# Editing a nanobody against a cadherin-like domain

The target was a cadherin-like domain-containing protein from *Cognatazoarcus halotolerans*.

Target sequence, possibly a single domain of the protein: ISYTPVNDAPVLDSASLTLSEGQTVTLSDANFGVSDPDNSSFTYTVSSVSGGYFQLSSAVGTPITSFTSADLTGGLVQFVDDGNEVAPSFDVTANDGSADSNTLSATISYTPVNDA

Starting nanobody, numbered sequentially along the chain: QVQLVEYGGGSVQAGGYLRLSCVASGSTSDIMRIGWYRQAPGKERELVASIFSSGKIDYADSVKGRFTISRDNAKNTVYLQMNSLKPEDTAVYYCAAISRSYGLTMYWGQGTQVTVSS

Predicted complex (target, then binder):
């Protein structure tokens, strides 16, 4: 008996980022909660990015708009805050190679720096 | 659109100094970050120093304490003061800007050669 699996679209359950003003932070797969019964690796696309930019640690200073699960687990993905006291923001979609997830606006926990 | 023009490259002996300038024109109010990259022969381009519109400044570890980035907003100019130069600093230096417009587009200058002889 032969089965042809149906690839369900991934579901992006959560997206989060915690940082302080002016901080560069490394992301991991913990920043994105994805449910997909068929796949465990994804390509993430970020959009409407403000207050900073994403980069790979191998190309510091070059903004990117996509990165993979392997990039995340390898500790290669960073977010660079622009140093503004206004929190950054971004939207994200995951792709399993065939289908896009829903798009989420990330939950940002931001600590401004206004000490003397 | 942002246009960037670098000035001030040249040849110096090790231990010397140079000052680079980068003049920006066009949509300069959209600039989020402007800074300096360098590329030595056979190496990948690397960020050396940058300054954000917020005033945040970052340096590569290899130049901390030797290089200073600064800006003059009235002239739309960013400077890189390079002190205690080493042969390892030999590279083409590029001014580059990240604009908030058009999905964080990068704009590049033409590059200026810095050569440090031992």
């Amino acid at each position: 008996i032969s089965y042809t699996p149906v690839n369900d679209a991934p579901v992006l359950d959560s997206a989060s980022l915690t940082l302080s003003e002016g901080q560069t932070v490394t992301l991991s797969d913990a920043n994105f909660g994805v449910s997909d019964p068929d796949n465990s690796s994804f390509t993430y696309t970020v959009s409407s990015v403000s207050g900073g930019y994403f980069q790979l640690s191998s190309a510091v200073g070059t903004p990117i708009t996509s990165f993979t699960s392997a990039d995340l687990t390898g500790g290669l993905v960073q977010f660079v805050d622009d140093g503004n006291e206004v929190a950054p923001s971004f939207d994200v979609t995951a792709n399993d190679g065939s289908a896009d997830s829903n798009t989420l606006s990330a939950t940002i926990s931001y600590t401004p720096v206004n000490d003397a | 659109q942002v246009q960037l023009v670098e000035y001030g490259g040249g040849s110096v002996q090790a231990g010397g100094y140079l000052r680079l300038s980068c003049v920006a024109s066009g949509s300069t109010s959209d600039i989020m970050r402007i800074g300096w990259y360098r590329q030595a022969p056979g190496k990948e381009r690397e960020l050396v120093a940058s300054i954000f519109s917020s005033g945040k400044i970052d340096y590569a570890d290899s130049v901390k304490g030797r290089f200073t980035i600064s800006r003059d907003n009235a002239k739309n100019t960013v400077y890189l003061q390079m002190n205690s130069l080493k042969p390892e600093d030999t590279a083409v230096y590029y001014c580059a800007a990240i604009s908030r417009s058009y999905g964080l587009t990068m704009y590049w200058g033409q590059g200026t050669q810095v050569t440090v002889s031992s």

Every structure and outcome described here came from prediction, and no binding was measured.

## Mutant 1: K56M and L104R

Together, K56M and L104R were predicted to be severely damaging relative to the parent, here the starting design. In the parent, the binder's CDR2 residue Lys56 hydrogen-bonded to the backbone of target Gly22 and Asp81, while Leu104 in CDR3 lay against target Val49 and Tyr53. Methionine has no amine to offer those backbone groups, and arginine brings a charge to a largely nonpolar patch. The mutant could not be placed reliably on the target, and either edit might have been responsible.

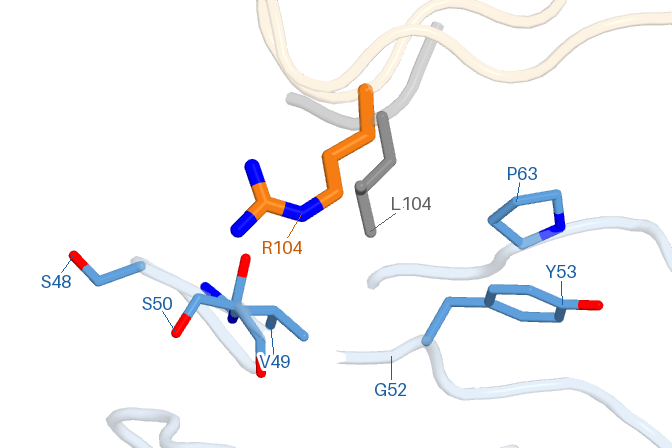
L104R overlaid on the parent's pose near target Val49, Tyr53 and Pro63, with the old side chain in gray, the new one in orange and target residues in blue. Each close-up shows one of several predicted models, with close polar atoms joined by dashes; the discussion ignores those that don't recur across predictions.

## Mutant 2: L104F

The calculation strongly disfavored L104F. The binder's new phenylalanine kept leucine's contacts with target Val49 and Tyr53 and also reached target Gly52 and Pro63, so lost contacts did not explain the result. Perhaps a flat, rigid ring suited this spot less well than a smaller, branched side chain.

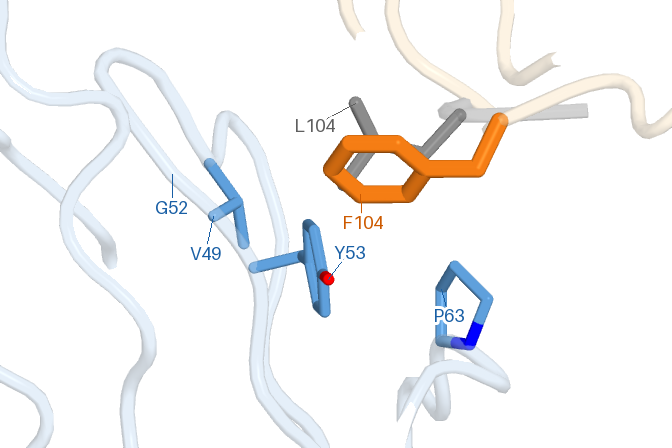
L104F beside target Val49, Gly52, Tyr53 and Pro63.

## Mutant 3: F52W and S54N

The CDR2 pair F52W and S54N was computed to be highly unfavorable. The parent's Phe52 rested against target Tyr53 and Asp82, and its Ser54 hydrogen-bonded to the backbone of target Asp82 while touching the neighboring Gly83. Both edits added bulk beside this target loop, and no convincing complex emerged. Crowding was a plausible cause, though it could not be assigned to one position.

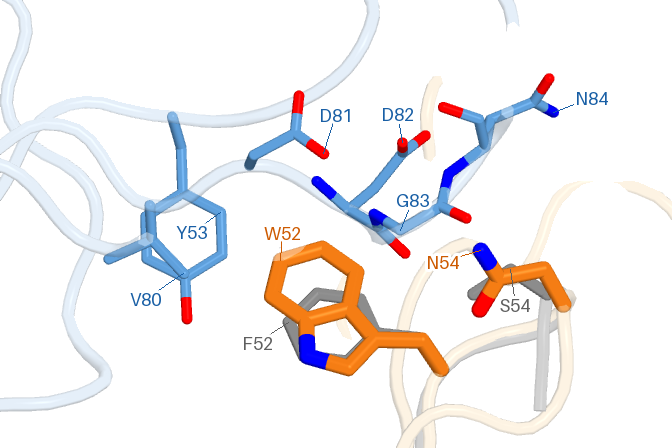
F52W and S54N overlaid on the parent's pose near target Tyr53, Asp82 and Gly83.

## Mutant 4: S54E and L104R

Combining S54E with L104R was predicted to be very damaging. One edit put a negative charge where the binder's serine had met target Asp82, and the other put a positive charge where its leucine had covered target Val49 and Tyr53. The binding mode became uncertain. Arginine at binder position 104 had now appeared twice, but always with another edit, so its own cost remained unknown.

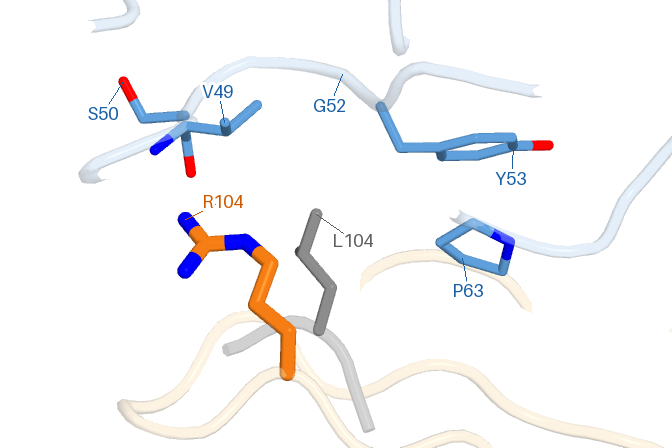
L104R superimposed on the parent's pose beside target Val49, Gly52, Tyr53 and Pro63.

## Mutant 5: F52H

On its own, F52H was heavily disfavored by the calculation. Histidine kept a ring at this CDR2 position, but a smaller and more polar one than the phenyl group that had leaned on target Tyr53 and Asp82. With no dependable pose, there were no new contacts to inspect. The likely lesson was that the site needed phenylalanine's size and nonpolar face, and that aromatic character alone was insufficient.

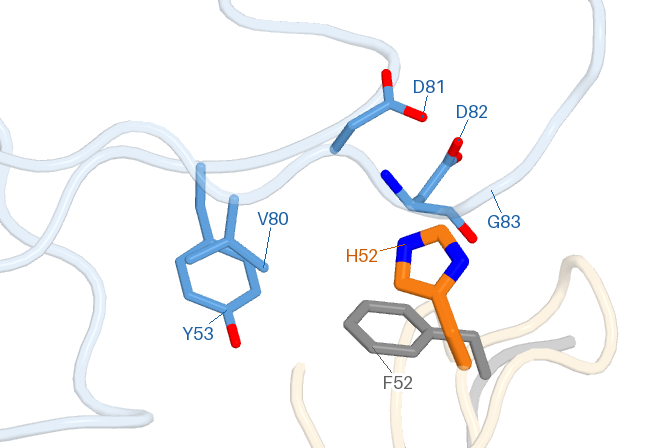
F52H overlaid on the parent's pose near target Tyr53, Val80 and Asp82.

## Mutant 6: S54E

The single edit S54E was computed to be strongly unfavorable. The binder's Ser54 had used its short hydroxyl-bearing side chain to sit close to target Gly83 and the backbone of Asp82. Glutamate is longer and would bring its carboxylate toward an already acidic stretch of the target, so both size and repulsion may have contributed to the loss of a well-defined complex. This edit was enough to account for the outcome of mutant 4 without invoking L104R.

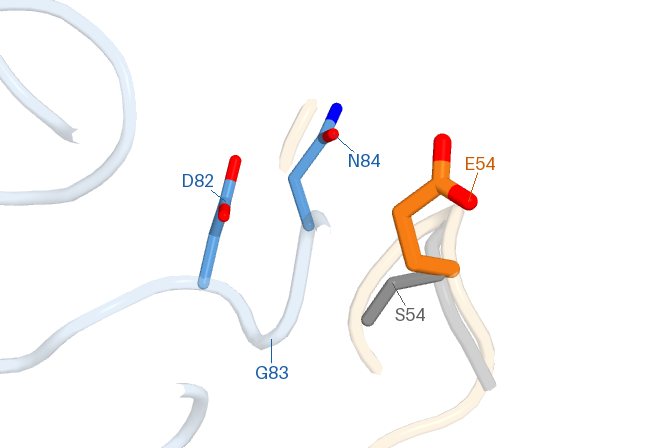
S54E next to target Asp82, Gly83 and Asn84.

## Mutant 7: S54V and I98S

S54V with I98S was predicted to be badly damaging. Valine removed the hydroxyl from the binder position that hydrogen-bonded to the target's Asp82 backbone. In CDR3, serine took away most of the hydrocarbon with which Ile98 had covered target Tyr53 and Pro63. Each edit reversed the character of its position, and the unresolved pose gave no way to tell which mattered more.

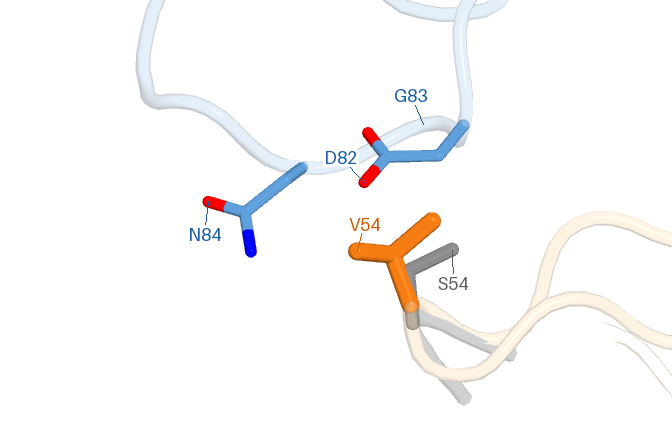
S54V overlaid on the parent's pose beside target Asp82, Gly83 and Asn84.

## Mutant 8: F52M

F52M was also computed to be highly unfavorable. Methionine kept the binder position hydrophobic, but offered a flexible chain in place of the flat ring that had met target Tyr53 and Asp82, and the nanobody no longer had a trustworthy placement. Taken with the histidine result, this suggested that shape and nonpolar character were both needed.

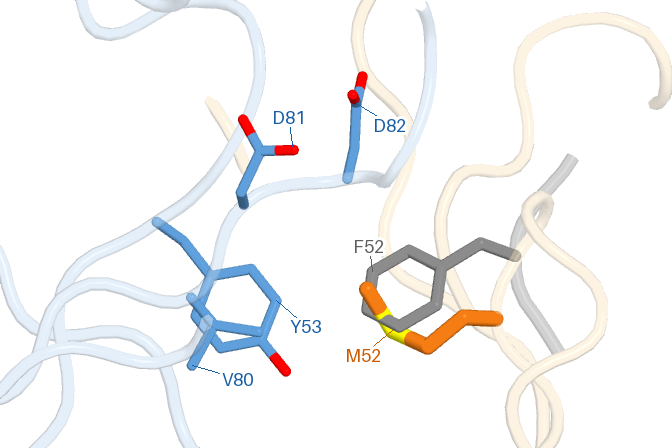
F52M near target Tyr53, Val80, Asp81 and Asp82.

## Mutant 9: T28I

T28I was predicted to be advantageous, and this mutant became the parent. Neither threonine nor isoleucine at this CDR1 position made lasting contact with the target. Elsewhere, the binder's Arg33 stopped packing against target Gly61, although it kept its hydrogen bonds. The contacts did not explain the gain; an indirect effect on the conformation of CDR1 was one possibility.

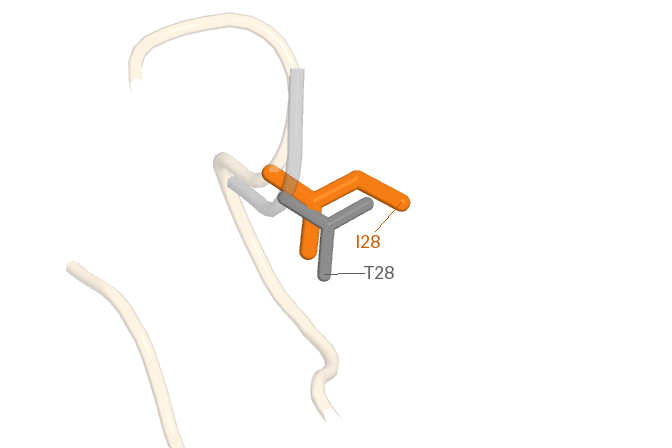
T28I, with no target residue close enough to be drawn.

## Mutant 10: K56R and L104A

Against the new parent, the calculation disfavored K56R combined with L104A. The binder's Arg56 preserved lysine's hydrogen bonds to the backbone of target Gly22 and Asp81 and added one to target Thr24, while giving up a contact with Gly83. In CDR3, Ala104 lost target Val49 and Tyr53 and touched only Pro63, and the binder's Met106 lost contact with target Thr62. The reduced CDR3 packing looked the likelier cause, but this mutant alone could not establish that.

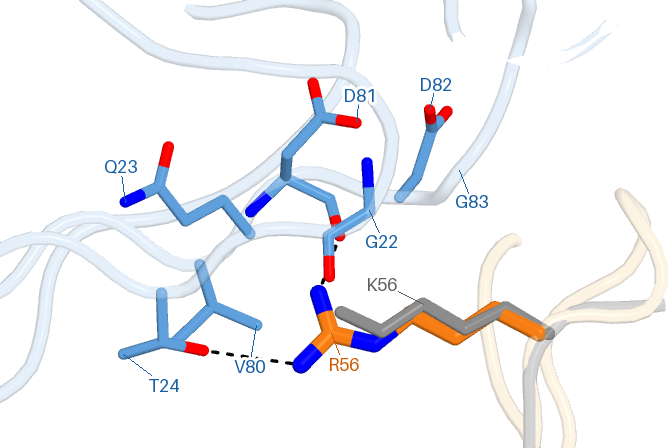
K56R among target Gly22, Thr24, Asp81 and Gly83.

## Mutant 11: L104A

By itself, L104A was computed to be unfavorable. Again the binder's alanine traded target Val49 and Tyr53 for Pro63, and its Met106 came away from target Thr62. A new contact between binder Tyr102 and target Ser48 did not make up the difference. A methyl group was apparently too small to cover the patch that leucine had occupied, although the penalty was milder than phenylalanine's had been.

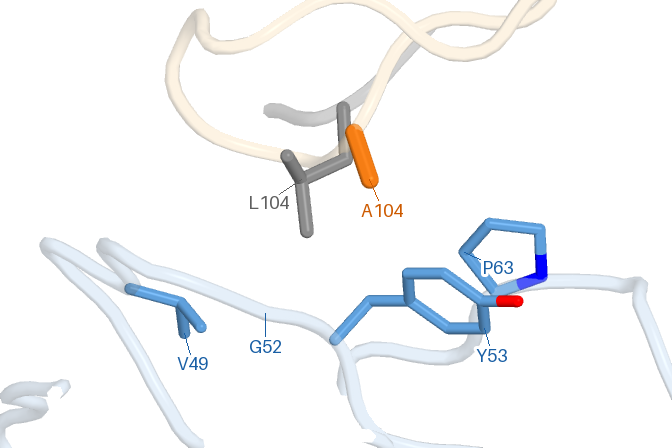
L104A near target Val49, Gly52, Tyr53 and Pro63.

## Mutant 12: K56R

K56R alone was predicted to be tolerated, with essentially no change, and the parent kept its lysine. The binder's arginine hydrogen-bonded to the backbone of target Gly22, Gln23 and Asp81 and also to Thr24, but no longer touched Gly83. Nearby, binder Phe52 picked up target Val80. Either long, positively charged donor seemed able to serve this site, and the extra hydrogen bonds brought no clear benefit. The result also pointed to L104A as the source of the penalty in mutant 10.

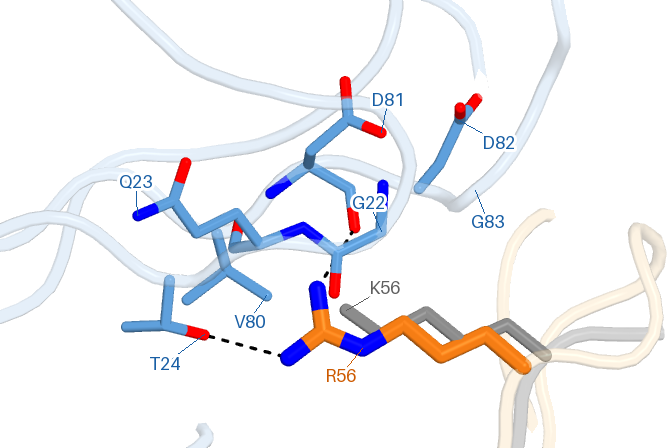
K56R with target Gly22, Gln23, Thr24 and Asp81.

## Mutant 13: L104Y

The calculation strongly disfavored L104Y. The binder's tyrosine lay against target Ser50, Gly52, Tyr53 and Pro63 and hydrogen-bonded to the backbone of Gly51 and Gly52, but it lost Val49. The changes spread further: binder Arg100 formed a salt bridge with target Asp82, binder Phe52 left target Tyr53 and gained Val80, and the framework residue Leu47 lost target Val60.

The larger ring may have shifted the nanobody, forming new contacts at the expense of more useful ones. With both aromatic residues and alanine disfavored, binder position 104 appeared to prefer an aliphatic side chain of leucine's size.

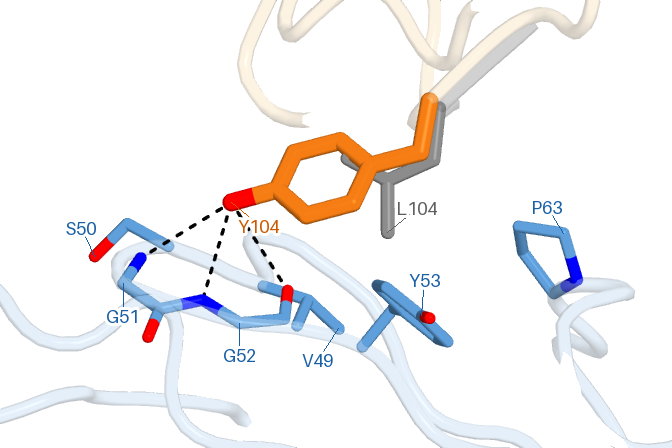
L104Y beside target Val49, Ser50, Gly51, Gly52, Tyr53 and Pro63.

## Mutant 14: F52H

F52H, now made in the parent carrying T28I, was once more predicted to be severely damaging. Replacing the binder's phenyl ring against target Tyr53 and Asp82 again left the complex poorly defined. Whatever T28I contributed, it did not appear to relax the need for phenylalanine.

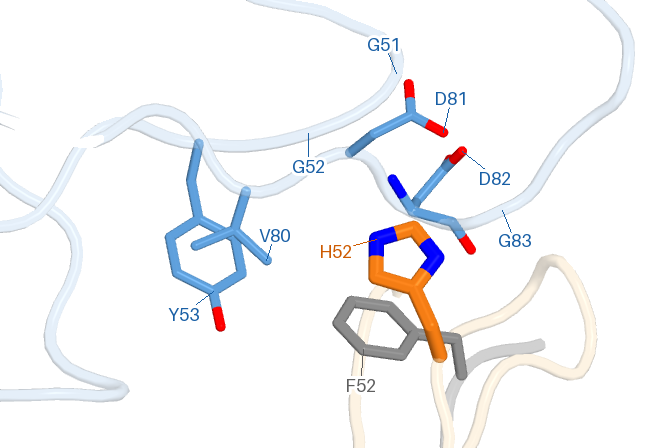
F52H superimposed on the parent's pose near target Tyr53, Asp81 and Asp82.

## Mutant 15: R33D

R33D was computed to be very unfavorable. In the parent, Arg33 of CDR1 hydrogen-bonded to target Tyr53 and to the backbone of target Gly61. Aspartate is much shorter and reverses the charge, and the prediction did not settle on a pose. The cause could have been the lost hydrogen bonds or the arrival of a carboxylate at the interface with an acidic target; this mutant did not separate the two.

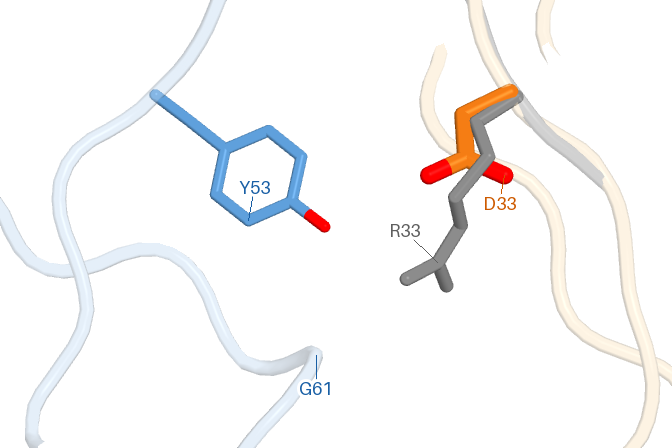
R33D overlaid on the parent's pose next to target Tyr53 and Gly61.

## Mutant 16: F52N and I98L

F52N together with I98L was heavily disfavored by the calculation. Asparagine removed the binder's ring from target Tyr53 and Asp82, while leucine merely moved the branch point of the CDR3 side chain that had met target Tyr53 and Pro63. No reliable complex was obtained. Given the histidine and methionine results, F52N was the stronger suspect, and little could be concluded about I98L.

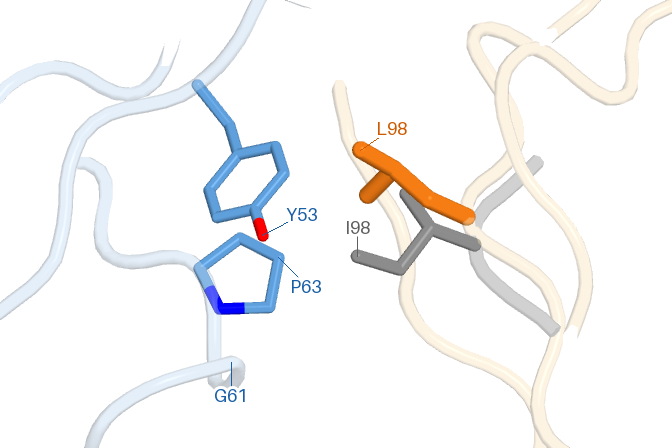
I98L near target Tyr53, Gly61 and Pro63.

## Mutant 17: R33M and I34T

The CDR1 pair R33M and I34T was predicted to be advantageous, and both edits were carried into the parent. The binder's Met33 only grazed target Tyr53 and Gly61, giving up arginine's hydrogen bonds to them. Binder position 34 had no persistent target contact as either isoleucine or threonine.

No new contact accounted for the gain, and neither edit could be credited alone. Still, arginine's hydrogen bonds were dispensable in this setting, which suggested that the trouble with R33D had been aspartate's charge or shortness.

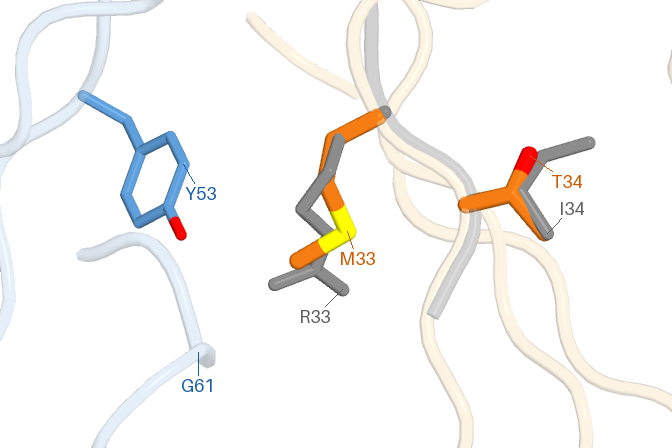
R33M and I34T, shown with target Tyr53 and Gly61.

## Mutant 18: F52H and S54L

Made in this parent, F52H with S54L was computed to be strongly unfavorable. Histidine again replaced the binder's phenyl ring against target Tyr53 and Asp82, while leucine put a bulky side chain without a hydroxyl beside the target's Asp82 backbone and Gly83. The pose was again uncertain. Because F52H had been so damaging alone, the separate effect of S54L could not be judged.

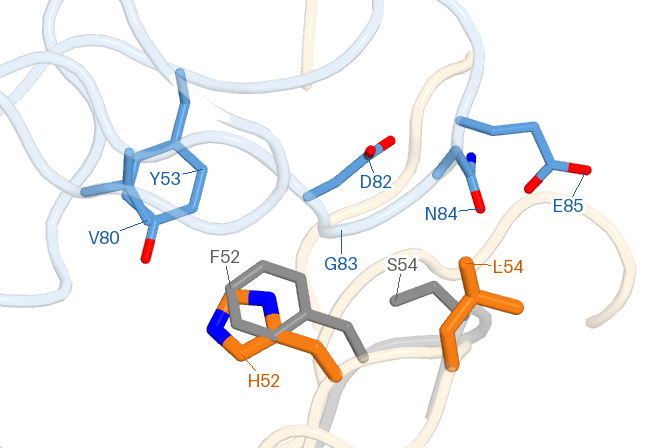
F52H and S54L near target Tyr53, Asp82, Gly83 and Asn84.

## The final design and what the target wants

The best design was mutant 17, carrying T28I, R33M and I34T. The calculation favored it by a wide margin over the starting nanobody and modelled its interface with confidence.

Final sequence: QVQLVEYGGGSVQAGGYLRLSCVASGSISDIMMTGWYRQAPGKERELVASIFSSGKIDYADSVKGRFTISRDNAKNTVYLQMNSLKPEDTAVYYCAAISRSYGLTMYWGQGTQVTVSS

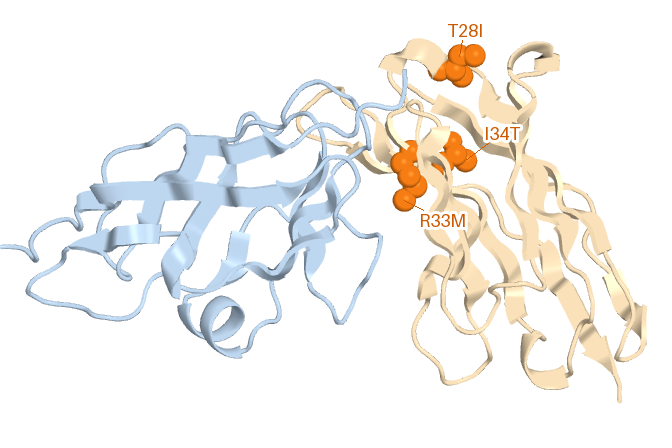
The whole final complex, with the target in pale blue, the binder in pale orange and the side chains that differ from the start as orange spheres.

The predictions favored nonpolar packing around target Tyr53, supplied by binder Phe52, Ile98 and Leu104. Position 52 preferred phenylalanine to both a polar ring and a flexible chain. Position 104, which also covered target Val49, preferred leucine to alanine and especially to aromatic rings. Ile98 bridged target Tyr53 and Pro63, but was never changed alone, so its requirements were less certain.

Beside that patch, the predictions favored hydrogen bonds to the target's backbone. Binder position 54 did best with a small serine against Asp82 and Gly83, although only glutamate was tested there in isolation. Position 56 accepted lysine or arginine as a long donor to Gly22 and Asp81. The remaining contacts came from positions that were never edited: binder Met32 on target Gly52 and Asp82, Tyr37 on Gly61, Leu47 on Val60, and Met106 on Pro63.

Overall, the calculation favored preserving these CDR2 and CDR3 side chains, avoiding acidic residues at binder positions 33 and 54, and not adding bulk simply to make more contacts. Its gains came from CDR1, with isoleucine at 28 and the pair of methionine at 33 and threonine at 34, all of which made little or no direct contact with the target.